# Reshaping a minibinder against a fungal PA14 domain

The starting design was a 64-residue minibinder that laid an N-terminal loop and two helices against strands and loops of its target, the PA14 domain of probable beta-glucosidase K from Emericella nidulans. Every structure and binding effect described here was computed, not measured.

Target sequence: EGQPGLRMRFYREPPSVKERRVVEETILQESSWQLMGFSNPQLDRLFYADIEAELIAPATGPFEFGLAVYGSGSLFIDDQLIIDNTTVQRGGNFFFGKGTREEKATVDLVKGQLYKIRVEFASGPSSKLMKPGVVNFGGGAGRLGMVQAIDPELAIARAV

Starting binder: SPKLISPKAFKKFIAEGRRLIRKYEKKLAKGGLSDKEAADLRDKVRSIRDELRYTKELYRRQQQ

Backbone model:
Amino acid sequence: EGQPGLRMRFYREPPSVKERRVVEETILQESSWQLMGFSNPQLDRLFYADIEAELIAPATGPFEFGLAVYGSGSLFIDDQLIIDNTTVQRGGNFFFGKGTREEKATVDLVKGQLYKIRVEFASGPSSKLMKPGVVNFGGGAGRLGMVQAIDPELAIARAV
Amino acid sequence: SPKLISPKAFKKFIAEGRRLIRKYEKKLAKGGLSDKEAADLRDKVRSIRDELRYTKELYRRQQQ
Repeated sequence: EGQPGLRMRFYREPPSVKERRVVEETILQESSWQLMGFSNPQLDRLFYADIEAELIAPATGPFEFGLAVYGSGSLFIDDQLIIDNTTVQRGGNFFFGKGTREEKATVDLVKGQLYKIRVEFASGPSSKLMKPGVVNFGGGAGRLGMVQAIDPELAIARAV
Repeated sequence: SPKLISPKAFKKFIAEGRRLIRKYEKKLAKGGLSDKEAADLRDKVRSIRDELRYTKELYRRQQQ
């Protein structure tokens, strides 16, 4: 639709399955989500979600994207894989230290152009980051950030 | 719209965050840490505090 925000759609099957039935849908008000104690009769403990939005670039130049998850996730821009935070994960401080570090990538955007944003998310926790005795919240969480490049005029300022 | 955070999980999350903050603050107060170790623990505490604030806001919005 034309609603502001990011559309989050929940699935039983991974994105590799050609035709998946949407089990649940919601609109996120920001590019972060927390799913704690979330349940749906049609979802298993391991479930999948796609977070999708259309971004109209506010400026031309490099933008740094970052993705941190409790679970696993990949960022696509116009269907190109930009960040892979799935099979090789590094721990960080996200989600009480139970999540990954923020993995980053820079993409050149053009002012006024529309870009498809898609995060393919799978519920957590990742077994690779879990330790015995650590409290397990189930569900999942993630945060997608974007920072545009410093304005070239401001960046040219030098001590002379 | 679905309830993404259950009341039970919210309370558990808040309690765990507070427990971790107390744990790390006790380590900082006890002393004997290198500058790097102390800085890492302070970063962990800051991150947990930020997360607690954010989760409380999400839960409050969900209840509206």

In the binder's loop, L4 and S6 formed backbone hydrogen bonds with target M36. Binder F13, E16 and L20 from helix 1, with I48, E51 and L52 from helix 2, gathered around target F96. Farther along helix 2, Y54, T55, L58 and R61 faced target E30, S32 and Q34. This design served as the first lead.

Round 1. L4Q+S6T altered the binder's loop, where L4 rested against target L35 and F38, and S6 against target G37. The variant was predicted to bind far worse than the start. T6 kept serine's contacts, but Q4 lost the packing and the backbone bond to target M36. A polar amide probably suited this hydrophobic patch poorly, although neither substitution was tested alone.

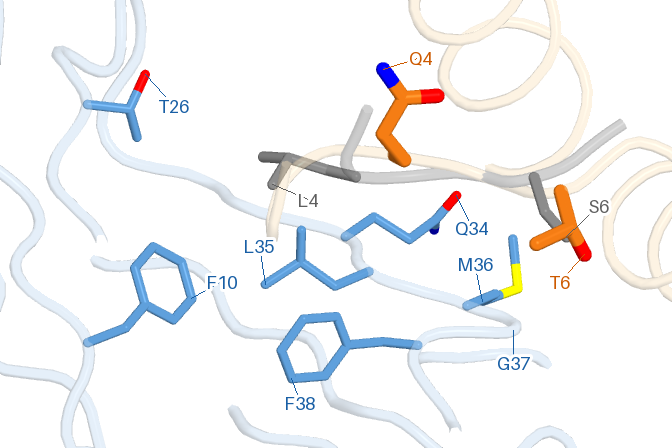
L4Q+S6T near target L35, M36, G37 and F38, with old side chains in gray, new ones in orange and target residues in blue. The close-ups each come from a single predicted structure, whose polar contacts are dashed; the discussion ignores those that don't recur across predictions.

Round 2. L20W+T55W put a tryptophan on each helix, replacing a leucine that touched target F96 and a threonine that hydrogen-bonded to target Q34. It ranked far worse than the current lead. No reliable bound structure emerged, so crowding by the large rings is only a plausible explanation.

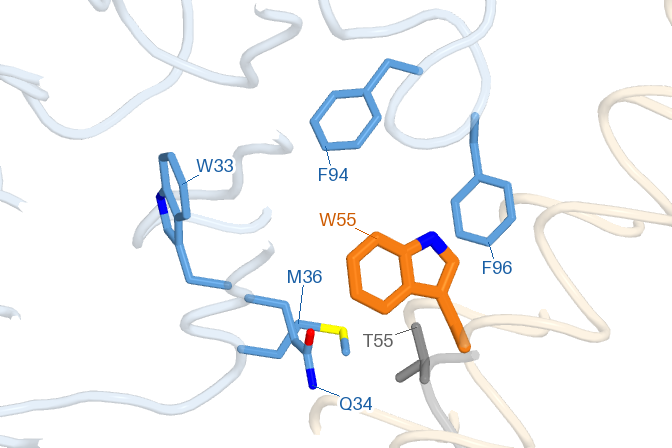
T55W beside target Q34, M36 and F96.

Round 3. P2R+I5L changed the loop residues lying against target E24 and T26 (P2) and target Q34 and M36 (I5). The pair was expected to reduce affinity sharply, and the binder could not be placed with confidence. Rigid proline and beta-branched isoleucine may have helped shape the loop.

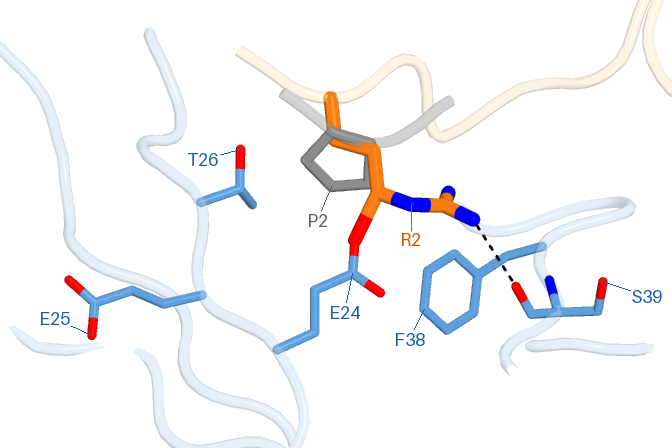
P2R near target E24, E25 and T26.

Round 4. L4N+Y54T+R61N reached both ends of the interface. L4 had contacted target L35 and F38, Y54 had hydrogen-bonded to target E30 and S32, and R61 had formed a salt bridge with that same glutamate. The result was far inferior by the score, with no dependable binding geometry. Losing the hydrophobic leucine and the charge pair could both have contributed.

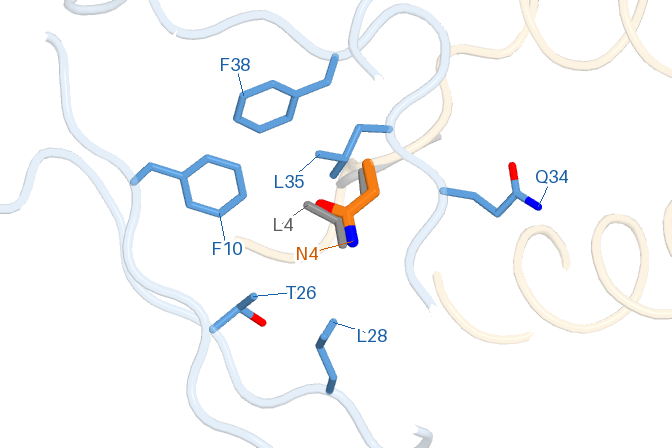
L4N among target F10, L35 and F38.

Round 5. P2V+L4G+L52I replaced the proline beside target E24 and T26, the leucine on target L35 and F38, and a helix 2 leucine on target F96. Predicted binding was much worse. V2 and I52 retained their predecessors' partners, whereas G4 kept only the backbone bond to target M36. The missing L4 side chain was therefore the likeliest cause.

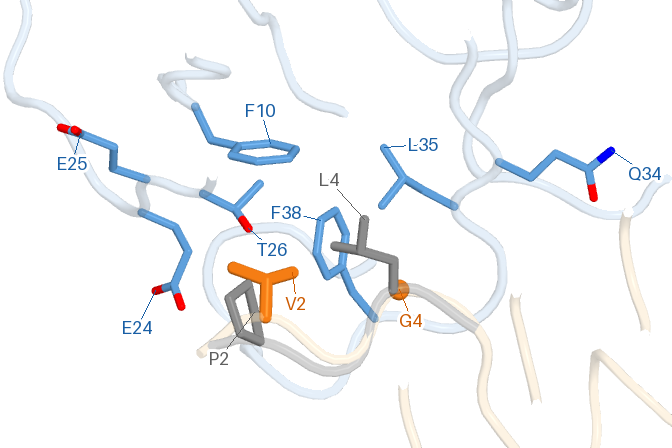
P2V+L4G beside target E24, T26, L35 and F38.

Round 6. I48A+E51D shortened two helix 2 side chains that touched target F96, with E51 also hydrogen-bonding to target Q34. This design ranked better and became the current lead. A48 only grazed target F96, while D51 nestled against target F95 and F96 and hydrogen-bonded to their backbone. The shorter acid probably fitted the edge of that loop well, perhaps with alanine making room.

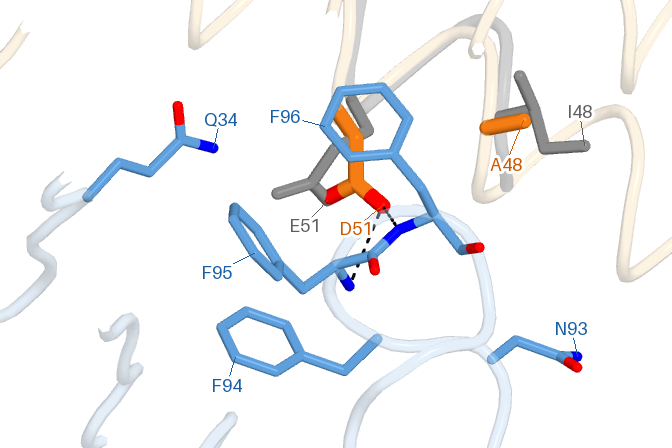
I48A+E51D next to target Q34, F95 and F96.

Round 7. P2H+K3F+G17W added aromatic rings to the new lead. P2 had sat against target E24 and T26, K3 had brushed target F38, and G17 in helix 1 had lightly touched target F96. The variant was predicted to bind far worse, and its placement was uncertain. One possibility is that tryptophan could not fit where glycine had been.

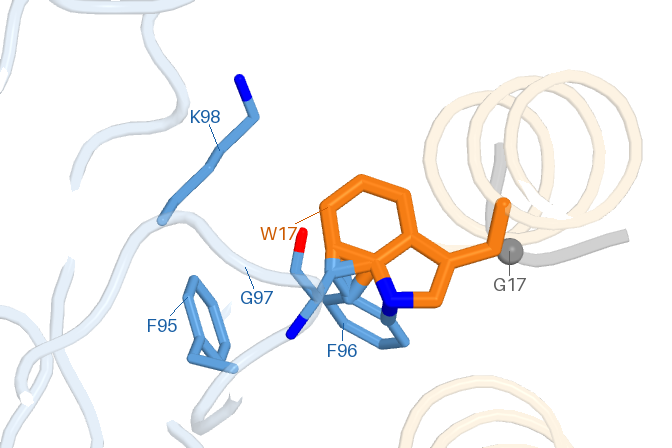
G17W near target F95, F96 and K98.

Round 8. D51L+T55W+L58H ran along helix 2, where D51 bonded to the backbone of target F95 and F96, T55 met target Q34 and M36, and L58 leaned on target Q34. It ranked far worse and gave no trustworthy complex. Leucine cannot make aspartate's side-chain hydrogen bonds, and tryptophan may again have been too large at 55.

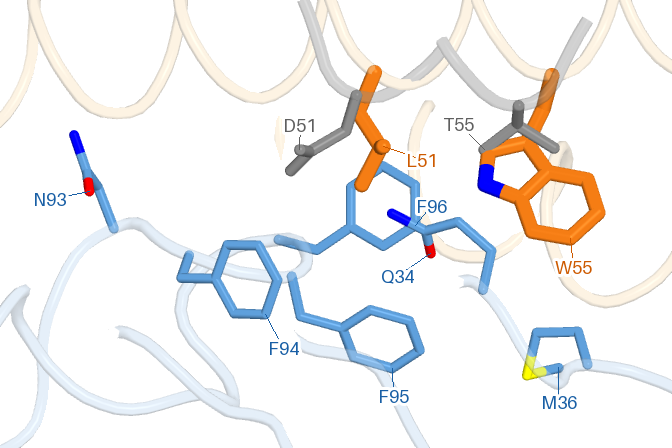
D51L+T55W beside target Q34, M36, F95 and F96.

Round 9. Y54N+L58Y+R61Y changed the far end of helix 2. Y54 had spanned target E30, S32 and Q34, L58 had touched target Q34, and R61 had paired with target E30. A large drop in affinity was expected. The model was too uncertain to show why, though the lost positive charge and the added bulk at 58 are candidates.

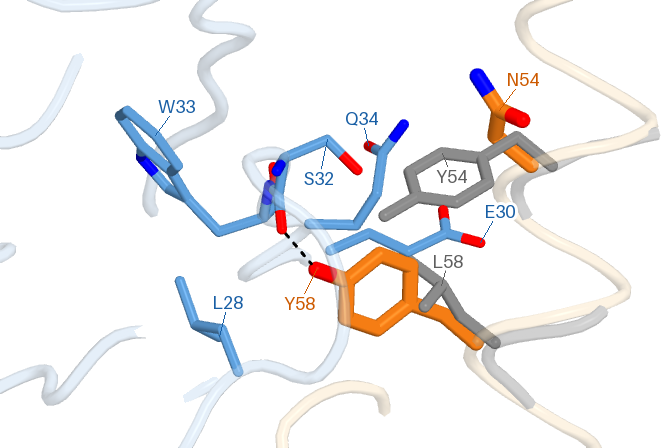
Y54N+L58Y facing target E30, S32, W33 and Q34.

Round 10. Y54K+T55F replaced the tyrosine hydrogen-bonded to target E30 and S32 and the threonine bonded to target Q34. The design was much inferior by the score and had no reliable position on the target. Like the tryptophan variants, it suggested limited room at 55, though that position was never changed alone.

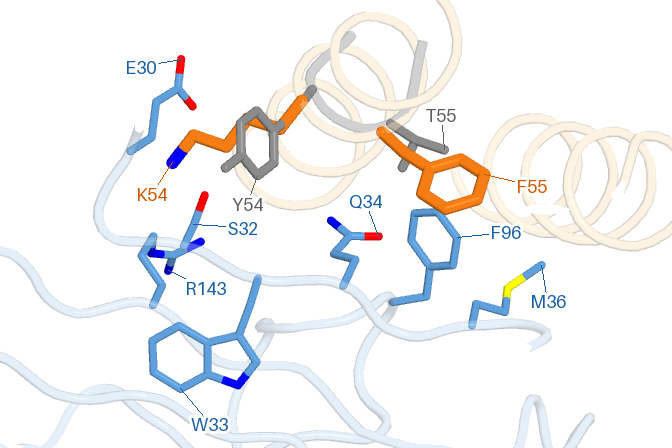
Y54K+T55F near target E30, S32, Q34 and M36.

Round 11. S47Y+D51I+R61N exchanged polar residues along helix 2. S47 had bonded to the target backbone at N93, D51 had done so at F95 and F96, and R61 had paired with target E30. The variant ranked far worse, leaving the bound arrangement unresolved. Isoleucine probably gave up useful hydrogen bonds, and neutral asparagine could not supply a salt bridge.

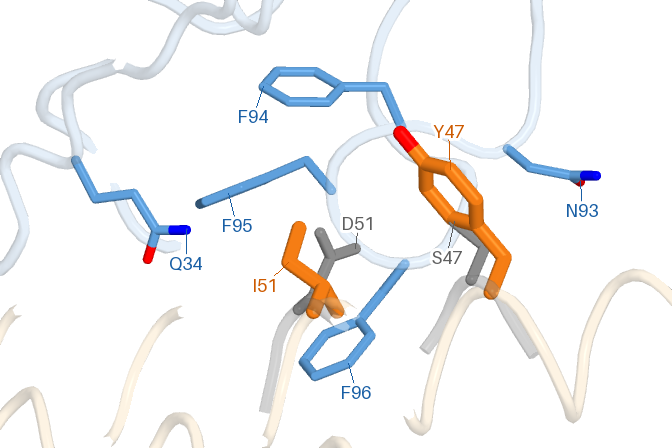
S47Y+D51I along target N93, F94, F95 and F96.

Round 12. Y54T+T55S+Q63N trimmed three helix 2 side chains. Y54 had covered target E30, S32 and Q34, T55 had met target Q34 and M36, and Q63 had no lasting contact. The combination was expected to enhance affinity and became the current lead. T54 only skimmed the target, S55 kept the bond to target Q34, and N63 remained free. Binder L58 now reached target W33, and binder E16 regained target F96. Smaller side chains may have let the helices settle more favorably, outweighing the tyrosine's lost hydrogen bonds.

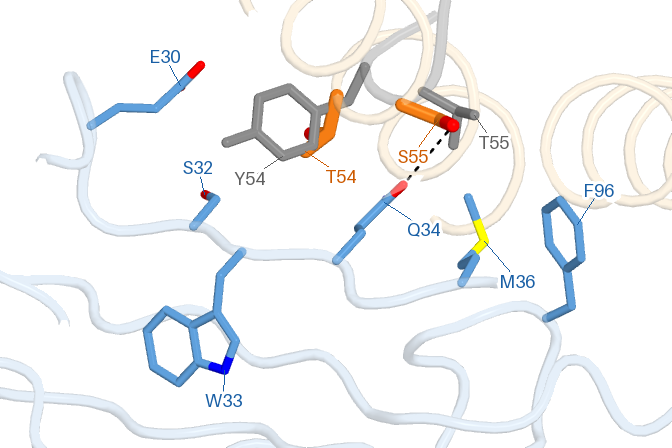
Y54T+T55S beside target E30, S32, W33 and Q34.

Round 13. K12A+K56I+E57R involved residues with little hold on the target. In the current lead, neither K12 in helix 1 nor K56 in helix 2 made persistent contact, and E57 just brushed target E30. This design was predicted to bind better, and all three substitutions were carried forward. R57 lay against target E30 and formed a salt bridge, while A12 and I56 stayed unengaged. Turning like-charge repulsion into attraction is the most direct explanation, though the other substitutions may have contributed.

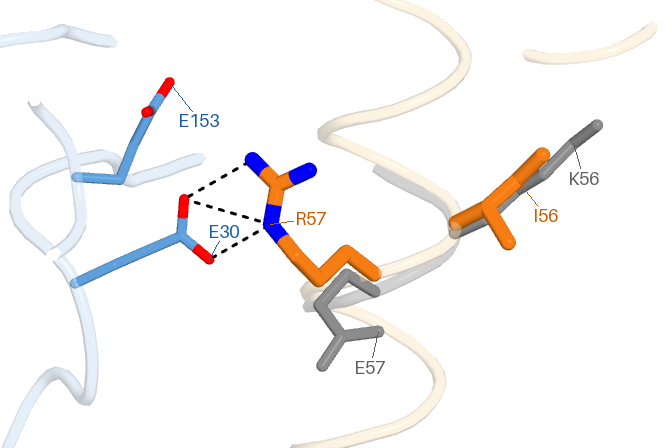
K56I+E57R with target E30 and E153.

Round 14. K27A+S47A+L52I changed a helix 1 lysine with no regular target partner, the serine bonded to the backbone of target N93, and a leucine on target F96. It ranked about the same, so the current lead was kept. A47 lost the hydrogen bond but still touched target N93, and I52 stayed on target F96. The bond was apparently dispensable in this combination.

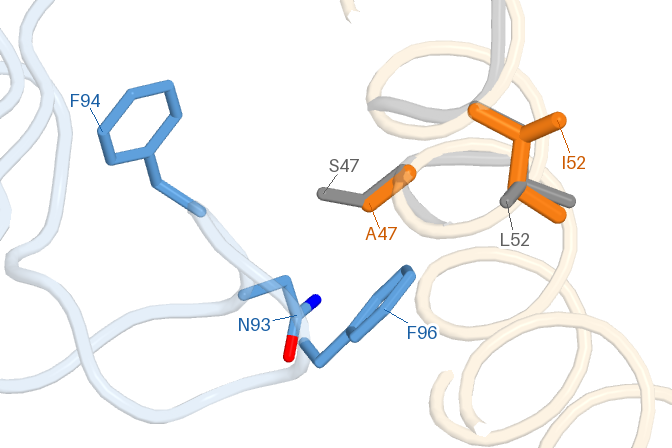
S47A+L52I near target N93, F94 and F96.

Round 15. K11D+D51E replaced a helix 1 lysine that made no stable contact and lengthened the acid bonded to the backbone of target F95 and F96. The variant was predicted to bind worse. E51 gained a hydrogen bond to target Q34 and a salt bridge to target R143, but lost the backbone bonds. Those seem to have been worth more, although D11, still without a target partner, could have had an indirect effect.

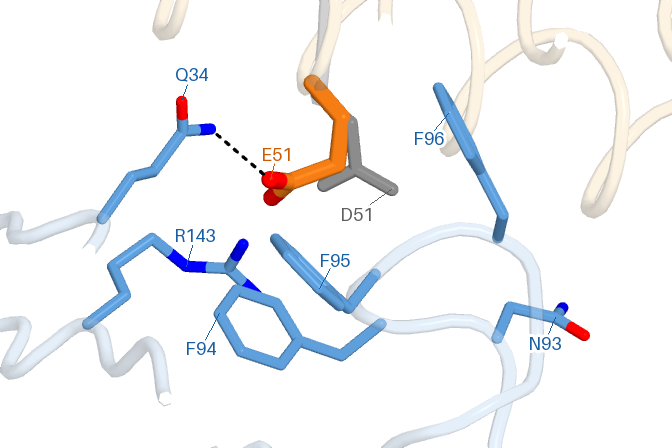
D51E among target Q34, F95, F96 and R143.

Round 16. K3Y+L58G+R61L altered the loop and helix 2. K3 had grazed target F38, L58 had rested on target E30, W33 and Q34, and R61 had touched target Q29 while pairing with target E30. Affinity was expected to fall steeply. Y3 remained marginal, G58 lost steady contact, and L61 kept only target Q29. The lost packing and salt bridge probably both mattered, and glycine may also have loosened the helix.

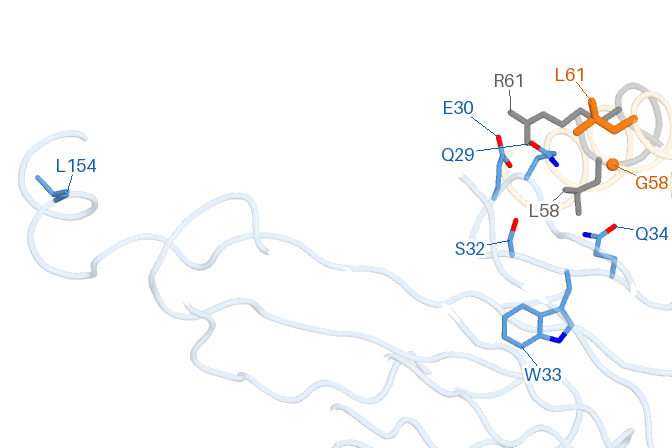
L58G+R61L beside target Q29, E30, W33 and Q34.

The best design was the one from round 13, which ranked far better than the start and had a confidently predicted interface. It carried K12A+I48A+E51D+Y54T+T55S+K56I+E57R+Q63N.

Final binder: SPKLISPKAFKAFIAEGRRLIRKYEKKLAKGGLSDKEAADLRDKVRSARDDLRTSIRLYRRQNQ

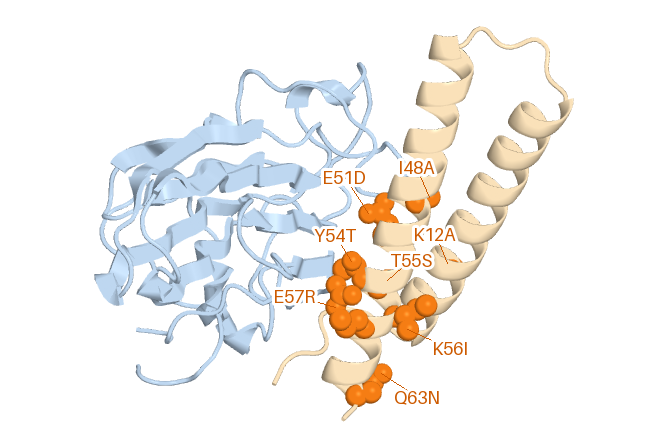
The final complex, with the target in pale blue, the binder in pale orange and side chains that differ from the start as orange spheres.

Against this target, the predictions favored a binder loop that paired its backbone with target M36 and set a hydrophobic L4 on target L35 and F38. Around target F96, they favored nonpolar packing from binder F13, L20 and L52, with alanine sufficient at 48 and a short acid at 51 to engage the target backbone. Farther along helix 2, the preferred pattern was small hydroxyl-bearing residues at 54 and 55, leucine at 58 against target W33 and Q34, and arginines at 57 and 61 facing target E30.

Designs ranked worse when they included a polar residue or glycine at binder position 4, a hydrophobic or longer side chain at 51, a large ring at 17, 20 or 55, or a replacement for L58 or R61. Because the substitutions always came in groups, each of these preferences remains an inference.